# Changing a nanobody's interface with an HTH cro/C1-type protein

The target is a bacterial HTH cro/C1-type domain-containing protein.

Target sequence: MKNKKIILLPPGIRNSLSELGDLISCARKEKQWTQEELSKRIGINRMTLGRMEKGAPEVAIGCYLTAAWLLGLPILTWQTMDKGDNDTFISNLLIKLKKNLPDRVRAPGKTIDNDF

Starting nanobody, numbered sequentially along the chain: QVQLVESGGGLVQAGGSLRLSCAASGFIDDYSVTHWYRQAPGKEREWVAAIRRSGSFTHYADSVKGRFTISRDNAKNTVYLQMNSLKPEDTAVYYCNVDVYYEGEPTEDYWGQGTQVTVSA

A model of the two together, with the target as the first chain:
Amino acid sequence: MKNKKIILLPPGIRNSLSELGDLISCARKEKQWTQEELSKRIGINRMTLGRMEKGAPEVAIGCYLTAAWLLGLPILTWQTMDKGDNDTFISNLLIKLKKNLPDRVRAPGKTIDNDF
Amino acid sequence: QVQLVESGGGLVQAGGSLRLSCAASGFIDDYSVTHWYRQAPGKEREWVAAIRRSGSFTHYADSVKGRFTISRDNAKNTVYLQMNSLKPEDTAVYYCNVDVYYEGEPTEDYWGQGTQVTVSA
Repeated sequence: MKNKKIILLPPGIRNSLSELGDLISCARKEKQWTQEELSKRIGINRMTLGRMEKGAPEVAIGCYLTAAWLLGLPILTWQTMDKGDNDTFISNLLIKLKKNLPDRVRAPGKTIDNDF
Repeated sequence: QVQLVESGGGLVQAGGSLRLSCAASGFIDDYSVTHWYRQAPGKEREWVAAIRRSGSFTHYADSVKGRFTISRDNAKNTVYLQMNSLKPEDTAVYYCNVDVYYEGEPTEDYWGQGTQVTVSA
């Protein structure tokens, strides 16, 4: 066995990567693009795209983001989330801050059903 | 090796409903994704919907979102496509397809023979 670097992912992260790969694959298929067409547009070979569509963690994040951008999928950052996603992100952040602050009375916002 | 058999197609009037089935034989890994495609006469084959064998991942083409529902029964090794509010534009041969996932290896995908759906005005 060679001294290979092993990337250990928490199960939730591995599942999220697999789902991202599935989303990329479905979006590509909806546009009727082959893997060769999409990989050419990203600048990677078809085999690498195949691994990306299965959620391979060794595929560079830039490739994932470029694929999502080309396919019109939302690209989520802490600065550019969509309105609905932004509301969820802000809600999660407020929950974390509330846990780290002294007791105070707060007016509750109109929160979405997703409590963490 | 995996074999796929579609069923449930037929003739229905616009606004009606049909449920398609895709029964699989052979081993299908939990990460495998079953897809429905359709092809109308003289048109390119078009992707319709997908479901992963495990978990909650589903995805739909914009043209069918809200009208079609994909589901599965893993005990029967079967995937379903519930098609409601059917339109003449939904007329096509419907195919199921499975991307069988192996650790790091490409595998050939599997296709069924198709089932005809005809929606009359």

Every structure and binding verdict here comes from computation rather than experiment.

## CDR1 and CDR2

Q: After Y31N and F57L, is the binder predicted to hold the target more or less avidly than the starting design?

A: Far less avidly, it seems. In the starting design, which is the current lead, the binder's Tyr31 in CDR1 rests against target Ser18, and its Phe57 in CDR2 lies across the target's helical Glu19, Asp22, Leu23 and Cys26. The variant cannot be placed reliably on the target. Losing two broad rings plausibly costs surface coverage, though the effects cannot be separated.

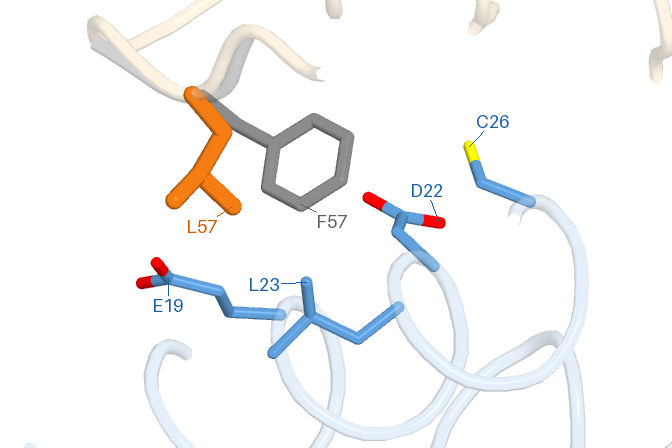
F57L beside target Glu19, Asp22, Leu23 and Cys26, with the old side chain gray, the new one orange and target residues blue. Here and below, any dashes link polar atoms that lie close in one sampled model; the discussion ignores those that don't recur across predictions.

Q: Which tag fits the predicted binding of the V33L, H59Y variant: better, worse or tie?

A: Tie. The binder's Val33 only grazes target Asp22, whereas the longer leucine presses against it. Tyrosine at 59 covers target Leu23 and Cys26 much as histidine does. The binder settles differently, and its Arg52 gains a hydrogen bond to target Ser18. The pair seems tolerated without benefit and is not kept.

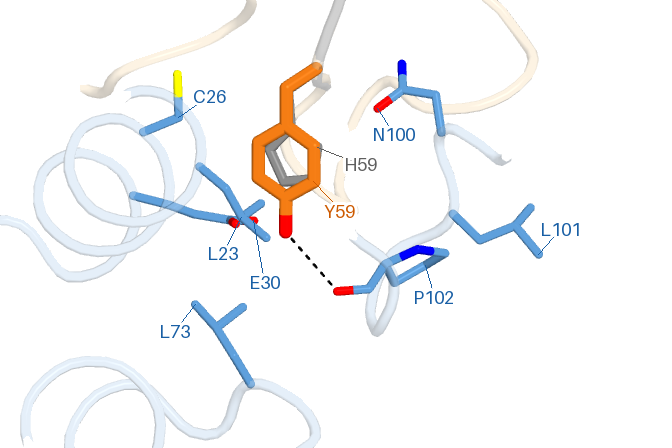
H59Y with target residues including Leu23, Cys26 and Glu30.

Q: Is the A50L, R52L variant predicted to bind worse than the current lead?

A: Yes, far worse, and no dependable binding mode emerges. In the lead's CDR2, Ala50 just reaches target Cys26 and Arg52 forms a salt bridge with target Asp22. Leucine at 52 cannot pair with that charge, and leucine at 50 may crowd a space suited to a methyl group.

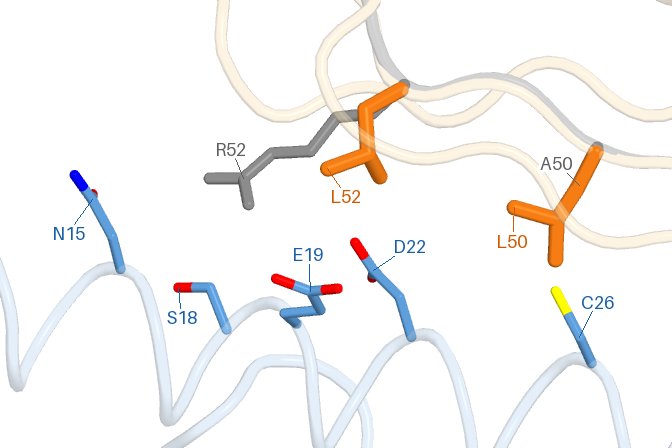
A50L and R52L near target Ser18, Glu19, Asp22 and Cys26.

## CDR3 and the central contacts

Q: Is Y101I a predicted upgrade?

A: No, a downgrade. The binder's Tyr101, in CDR3, leans against target Lys54, and so does the isoleucine, so the contacts alone do not explain the loss. A flat aromatic ring may suit the long lysine side chain better than a branched aliphatic group does.

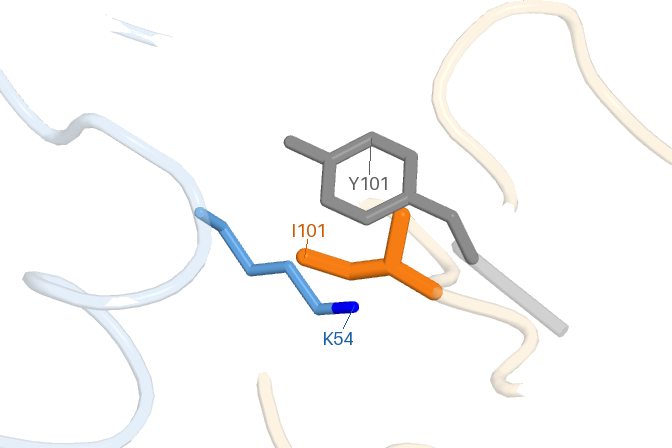
Y101I beside target Lys54.

Q: What happens to predicted binding in the V33E, H35Q variant?

A: It likely falls sharply, and the modelled arrangement becomes uncertain. The lead's His35, in CDR1, both lies against target Lys29 and hydrogen-bonds to it. Glutamine can form hydrogen bonds but lacks the ring, while glutamate at 33 brings negative charge toward target Asp22. Either could be responsible.

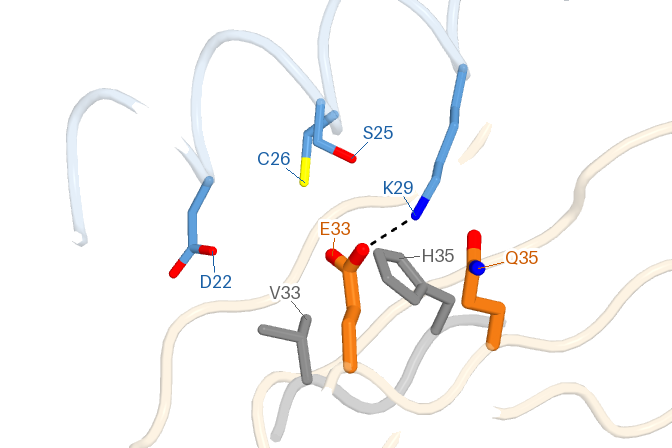
V33E and H35Q with target Asp22, Ser25, Cys26 and Lys29.

Q: After Y101P, is the binder expected to attach more or less avidly?

A: Less avidly, it seems, with no trustworthy placement. Proline removes the binder's ring from target Lys54 and restricts the CDR3 backbone. Since isoleucine also loses ground here, the tyrosine side chain itself probably contributes.

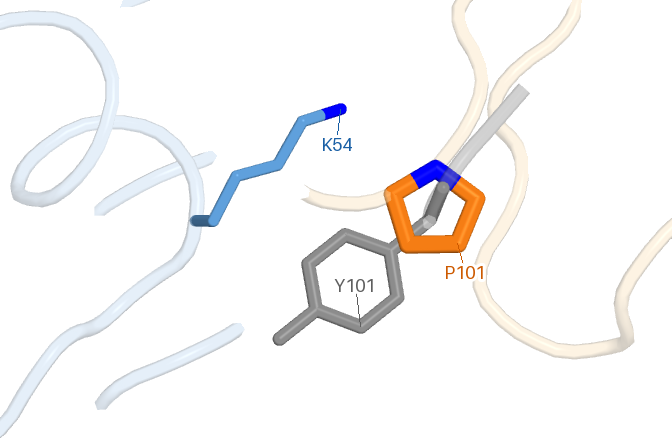
Y101P near target Lys54.

Q: Is the H35E, F57L variant tagged better, worse or tie for predicted binding?

A: Worse, by a wide margin. Glutamate at binder position 35 might seem a natural partner for target Lys29, but it gives up the histidine ring, and leucine at 57 gives up the ring over target Leu23 and Cys26. No credible complex results, so any benefit of the new charge goes unseen.

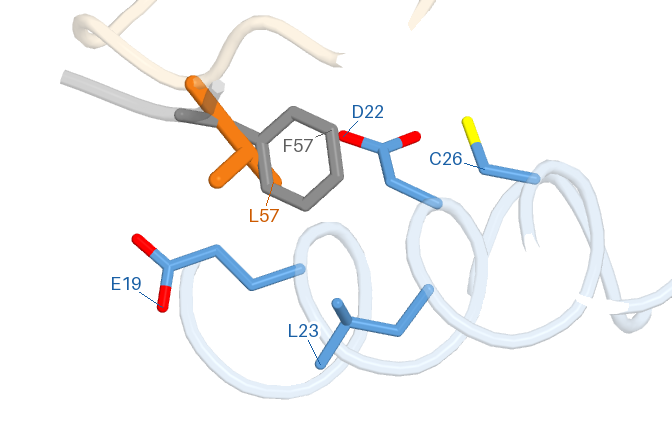
F57L against target Glu19, Asp22, Leu23 and Cys26.

## Positions across the binding loops

Q: Is the Y31K, P106L variant predicted to bind worse than the current lead?

A: No, it's better. The binder's position 31 gives up its contact with target Ser18, and the lysine only brushes target Lys54. Neither proline nor leucine at 106, in CDR3, touches the target consistently. The contacts do not account for the gain, although removing proline may let the loop relax. Both changes carry forward in the new lead.

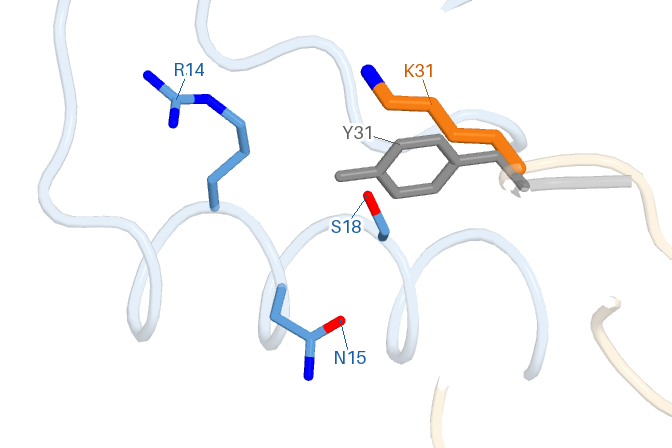
Y31K near target Arg14, Asn15 and Ser18.

Q: Do F57Y and D99N make a predicted upgrade?

A: No, a steep downgrade, with the binder's placement left in doubt. The lead's Asp99, in CDR3, forms a salt bridge with target Lys29 that neutral asparagine cannot reproduce. Tyrosine at 57 keeps the ring but adds a hydroxyl, which may fit poorly against the target helix. Neither change is tested alone.

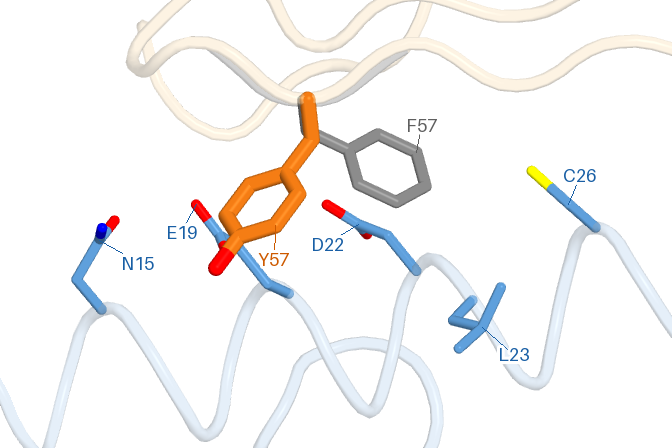
F57Y with target Asn15, Glu19, Asp22, Leu23 and Cys26.

Q: What happens to predicted binding with R52S and F57K?

A: It likely drops a long way, and no convincing complex forms. Serine at binder position 52 is too short and uncharged to replace the salt bridge to target Asp22. Lysine at 57 offers positive charge near target Glu19 and Asp22, but evidently cannot make up for losing both the arginine and the ring.

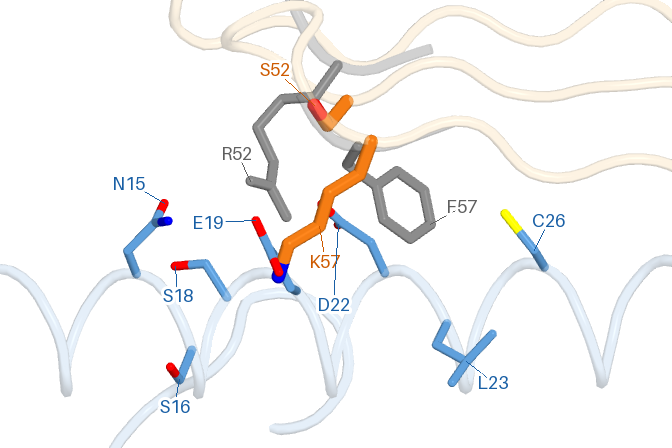
R52S and F57K facing target Ser18, Glu19, Asp22, Leu23 and Cys26.

Q: After G104D, is the binder predicted to bind more or less avidly?

A: Less avidly, it seems. The binder's Gly104, in CDR3, scarcely meets target Arg51. Aspartate rests against that arginine and forms a salt bridge with target Lys4, but also comes close to target Glu58. In this loop, where the next binder residue is the acidic Glu105, repulsion may outweigh the new attraction.

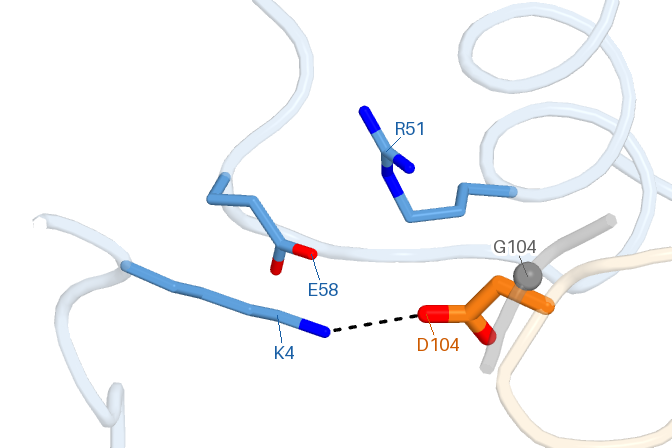
G104D among target Lys4, Arg51 and Glu58.

Q: Which tag suits the predicted binding of the V33K, N97Q variant: better, worse or tie?

A: Worse. Lysine at 33 turns a faint contact with target Asp22 into a salt bridge. Glutamine at 97 hydrogen-bonds to target Lys29, where asparagine has no lasting contact, and the binder's Glu108 pairs with target Arg28 and Lys29.

However, the binder's His35 loses its hydrogen bond to target Lys29, its Phe57 leaves target Glu19, and its framework Ala61 leaves target Glu30. The new polar links seem to come at the expense of a better existing fit.

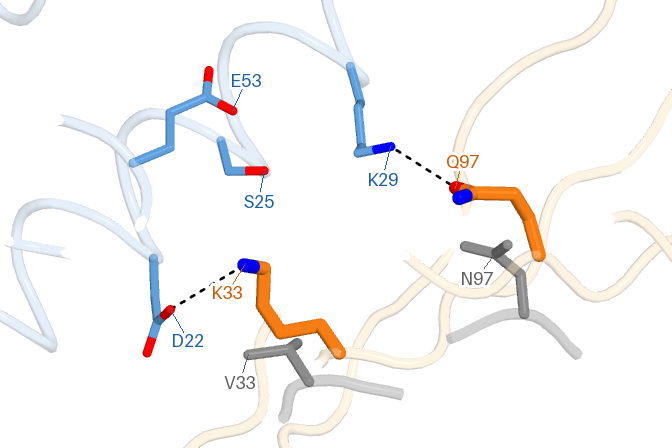
V33K and N97Q with target Asp22, Ser25, Lys29 and Glu53.

Q: Is the R52H variant predicted to bind worse than the current lead?

A: Yes, much worse, and its position on the target is unresolved. This change isolates the binder's Arg52. Histidine is shorter and mostly uncharged at neutral pH, so it probably cannot sustain the salt bridge to target Asp22. The same explanation fits the variants carrying leucine or serine here.

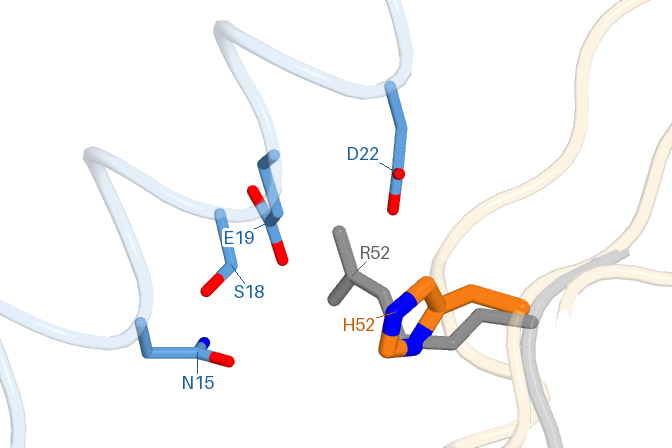
R52H near target Asn15, Ser18, Glu19 and Asp22.

## The target surface around Arg51 and Lys54

Q: Are K31F and E105Y together a predicted upgrade?

A: Yes, an upgrade. Where the binder's Lys31 only skims target Lys54, phenylalanine lies against target Arg14 and Ser18 and makes a backbone hydrogen bond to that lysine. Where the binder's Glu105 hardly reaches target Met47, tyrosine spreads over target Arg51, Lys54 and the Gly55, Ala56, Pro57 loop.

The binder's Tyr101 also gains a hydrogen bond to target Arg14, and its Asp99 switches from target Lys29 to Lys54. Aromatic rings plausibly suit these long basic side chains and the adjoining loop. The changes share the credit, and both join the lead.

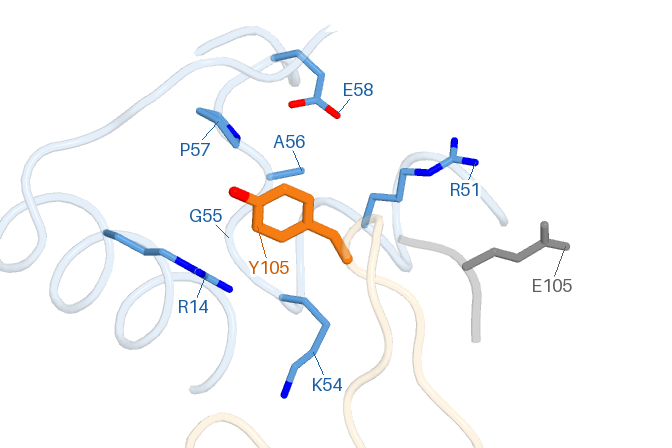
E105Y with target Arg14, Arg51, Lys54, Gly55, Ala56 and Pro57.

Q: What happens to predicted binding in the H35S, G104W variant?

A: It likely falls steeply, with no reliable arrangement of the two proteins. Serine at binder position 35 probably falls short of target Lys29, and tryptophan adds considerable bulk where glycine sits near target Arg51. Lost contact, crowding or both could be the cause.

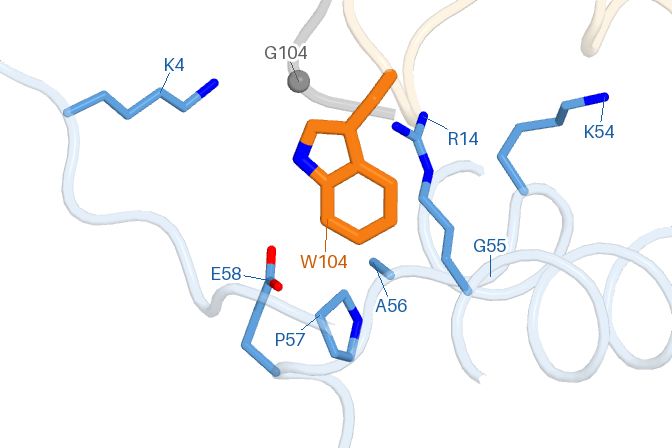
G104W near target Lys4, Arg14, Lys54, Pro57 and Glu58.

Q: After Y105K and L106V, is the binder expected to hold on more or less avidly?

A: Far less avidly, it seems. Lysine at 105 keeps none of the tyrosine's contacts, perhaps because target Arg51 and Lys54 repel it. Valine at 106 sits against target Gly50, whereas leucine lightly touches target Arg51.

The binder moves, its Phe31 and Tyr101 both let go of target Arg14, and its Thr107 leaves target Lys54. Its Asp99 regains the salt bridge to target Lys29, apparently too little to compensate.

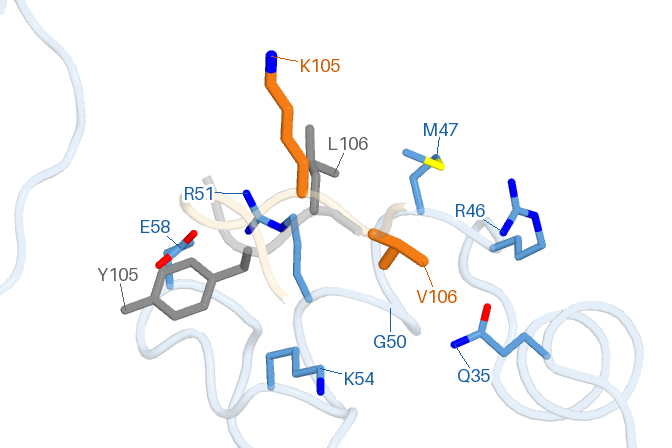
Y105K and L106V with target residues including Gly50, Arg51 and Lys54.

Q: Is the F31L, Y105E variant tagged better, worse or tie for predicted binding?

A: Worse. Leucine at 31 loses target Arg14 and Ser18, keeping only a glancing contact with target Lys54. Glutamate at 105 abandons the tyrosine's patch for a salt bridge with target Arg46.

The binder repositions, with its Asp99 returning from target Lys54 to Lys29, its Tyr101 trading target Arg14 for Gln35, and its Thr107 leaving target Lys54. The replacement polar contacts appear to be worth less than the two rings.

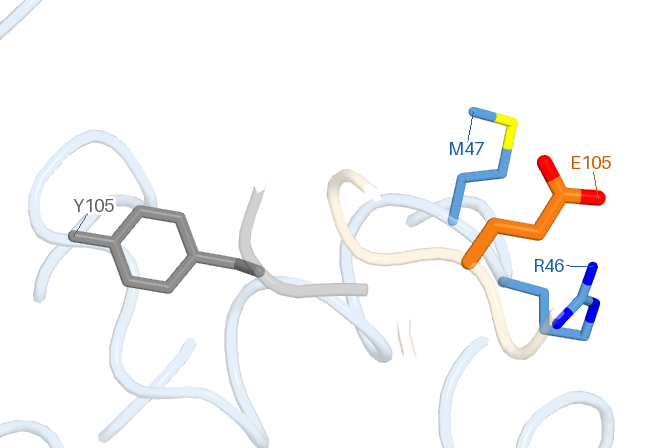
Y105E near target Arg46 and Met47.

Q: With Phe31 and Tyr105 now in the binder, is the G104D variant predicted to bind worse than the current lead?

A: No, it's better. In place of glycine's slight touch, aspartate forms both a salt bridge and a backbone hydrogen bond with target Arg51, although the binder's Asp99 loses its bridge to target Lys54.

The same change is unfavorable in the earlier lead, but this time no close approach to target Glu58 appears. Replacing the binder's neighboring Glu105 with tyrosine may position the loop so that the aspartate meets a more suitable partner. G104D carries forward.

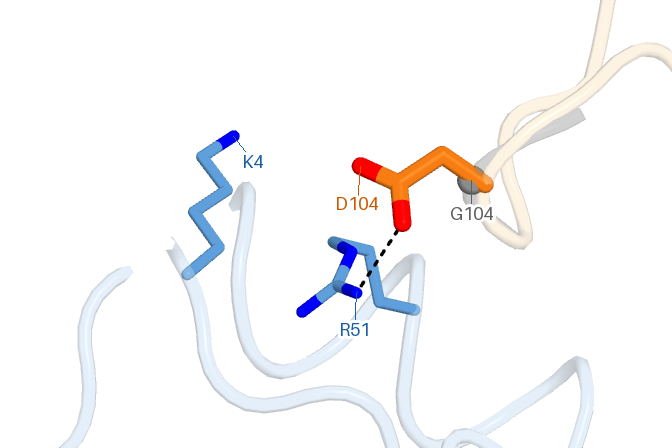
G104D with target Lys4 and Arg51.

## The target helix around Asp22

Q: Is the V33L, F57L variant a predicted upgrade?

A: No, a large downgrade, with no secure placement. The lead's Val33 lightly contacts target Asp22 and Lys54, while its Phe57 still spans target Glu19, Asp22, Leu23 and Cys26. V33L is tolerated alongside H59Y in the starting design, whereas every variant containing F57L fares badly. That points toward the lost ring, though F57L is never tested alone.

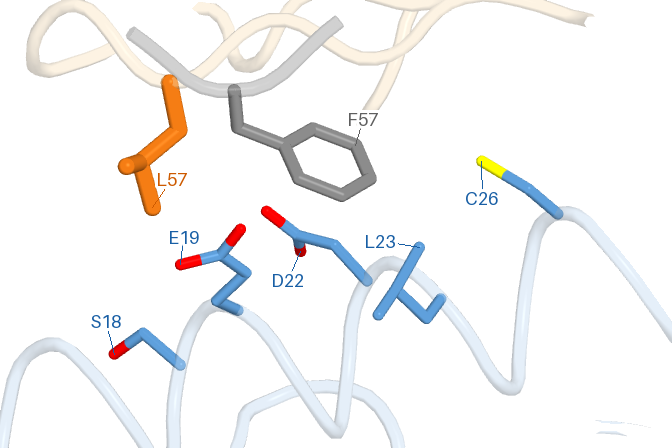
F57L beside target Ser18, Glu19, Asp22, Leu23 and Cys26.

## What this target wants from a binder

The best design carries Y31F, G104D, E105Y and P106L relative to the start. It is predicted to bind far better than the starting nanobody, with a confidently modelled interface.

Final sequence: QVQLVESGGGLVQAGGSLRLSCAASGFIDDFSVTHWYRQAPGKEREWVAAIRRSGSFTHYADSVKGRFTISRDNAKNTVYLQMNSLKPEDTAVYYCNVDVYYEDYLTEDYWGQGTQVTVSA

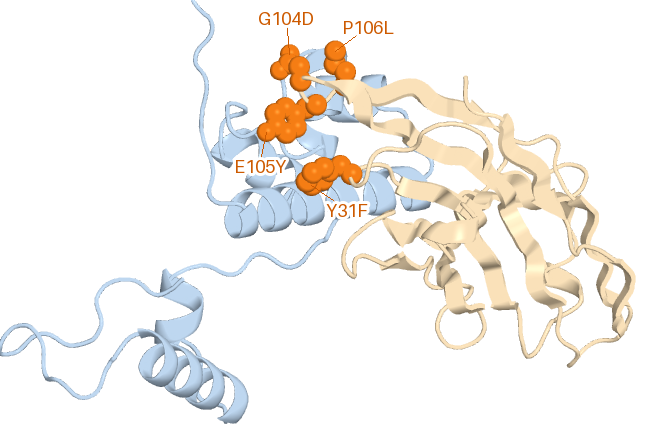
The whole final complex, with the target pale blue, the binder pale orange and side chains that differ from the start as orange spheres.

Along the target helix from Ser18 to Glu30, the predictions favor keeping the original contacts. The binder's Arg52 supplies a long, positive side chain for target Asp22, its Phe57 and His59 cover target Leu23 and Cys26, and its His35 hydrogen-bonds to target Lys29. Arg52 has the most direct support, since Phe57 and His35 are only changed in pairs. Untested framework residues complete this side: Trp47 lies over target Cys26, Lys29 and Glu30, while Arg45 and Asp62 make backbone hydrogen bonds to target Gln32 and Glu30, respectively.

On the basic surface around target Arg14, Arg51 and Lys54, the predictions favor aromatic binder residues at 31, 101 and 105. Aspartate at 104 suits target Arg51 once those rings are present, and the binder's Leu106 and Thr107 rest against target Arg51 and Lys54.

The predictions argue against shortening or neutralizing the binder's Arg52, replacing its contacting rings with aliphatic or charged groups, and placing an acid near target Glu58. They also discourage adding salt bridges at the cost of an established fit.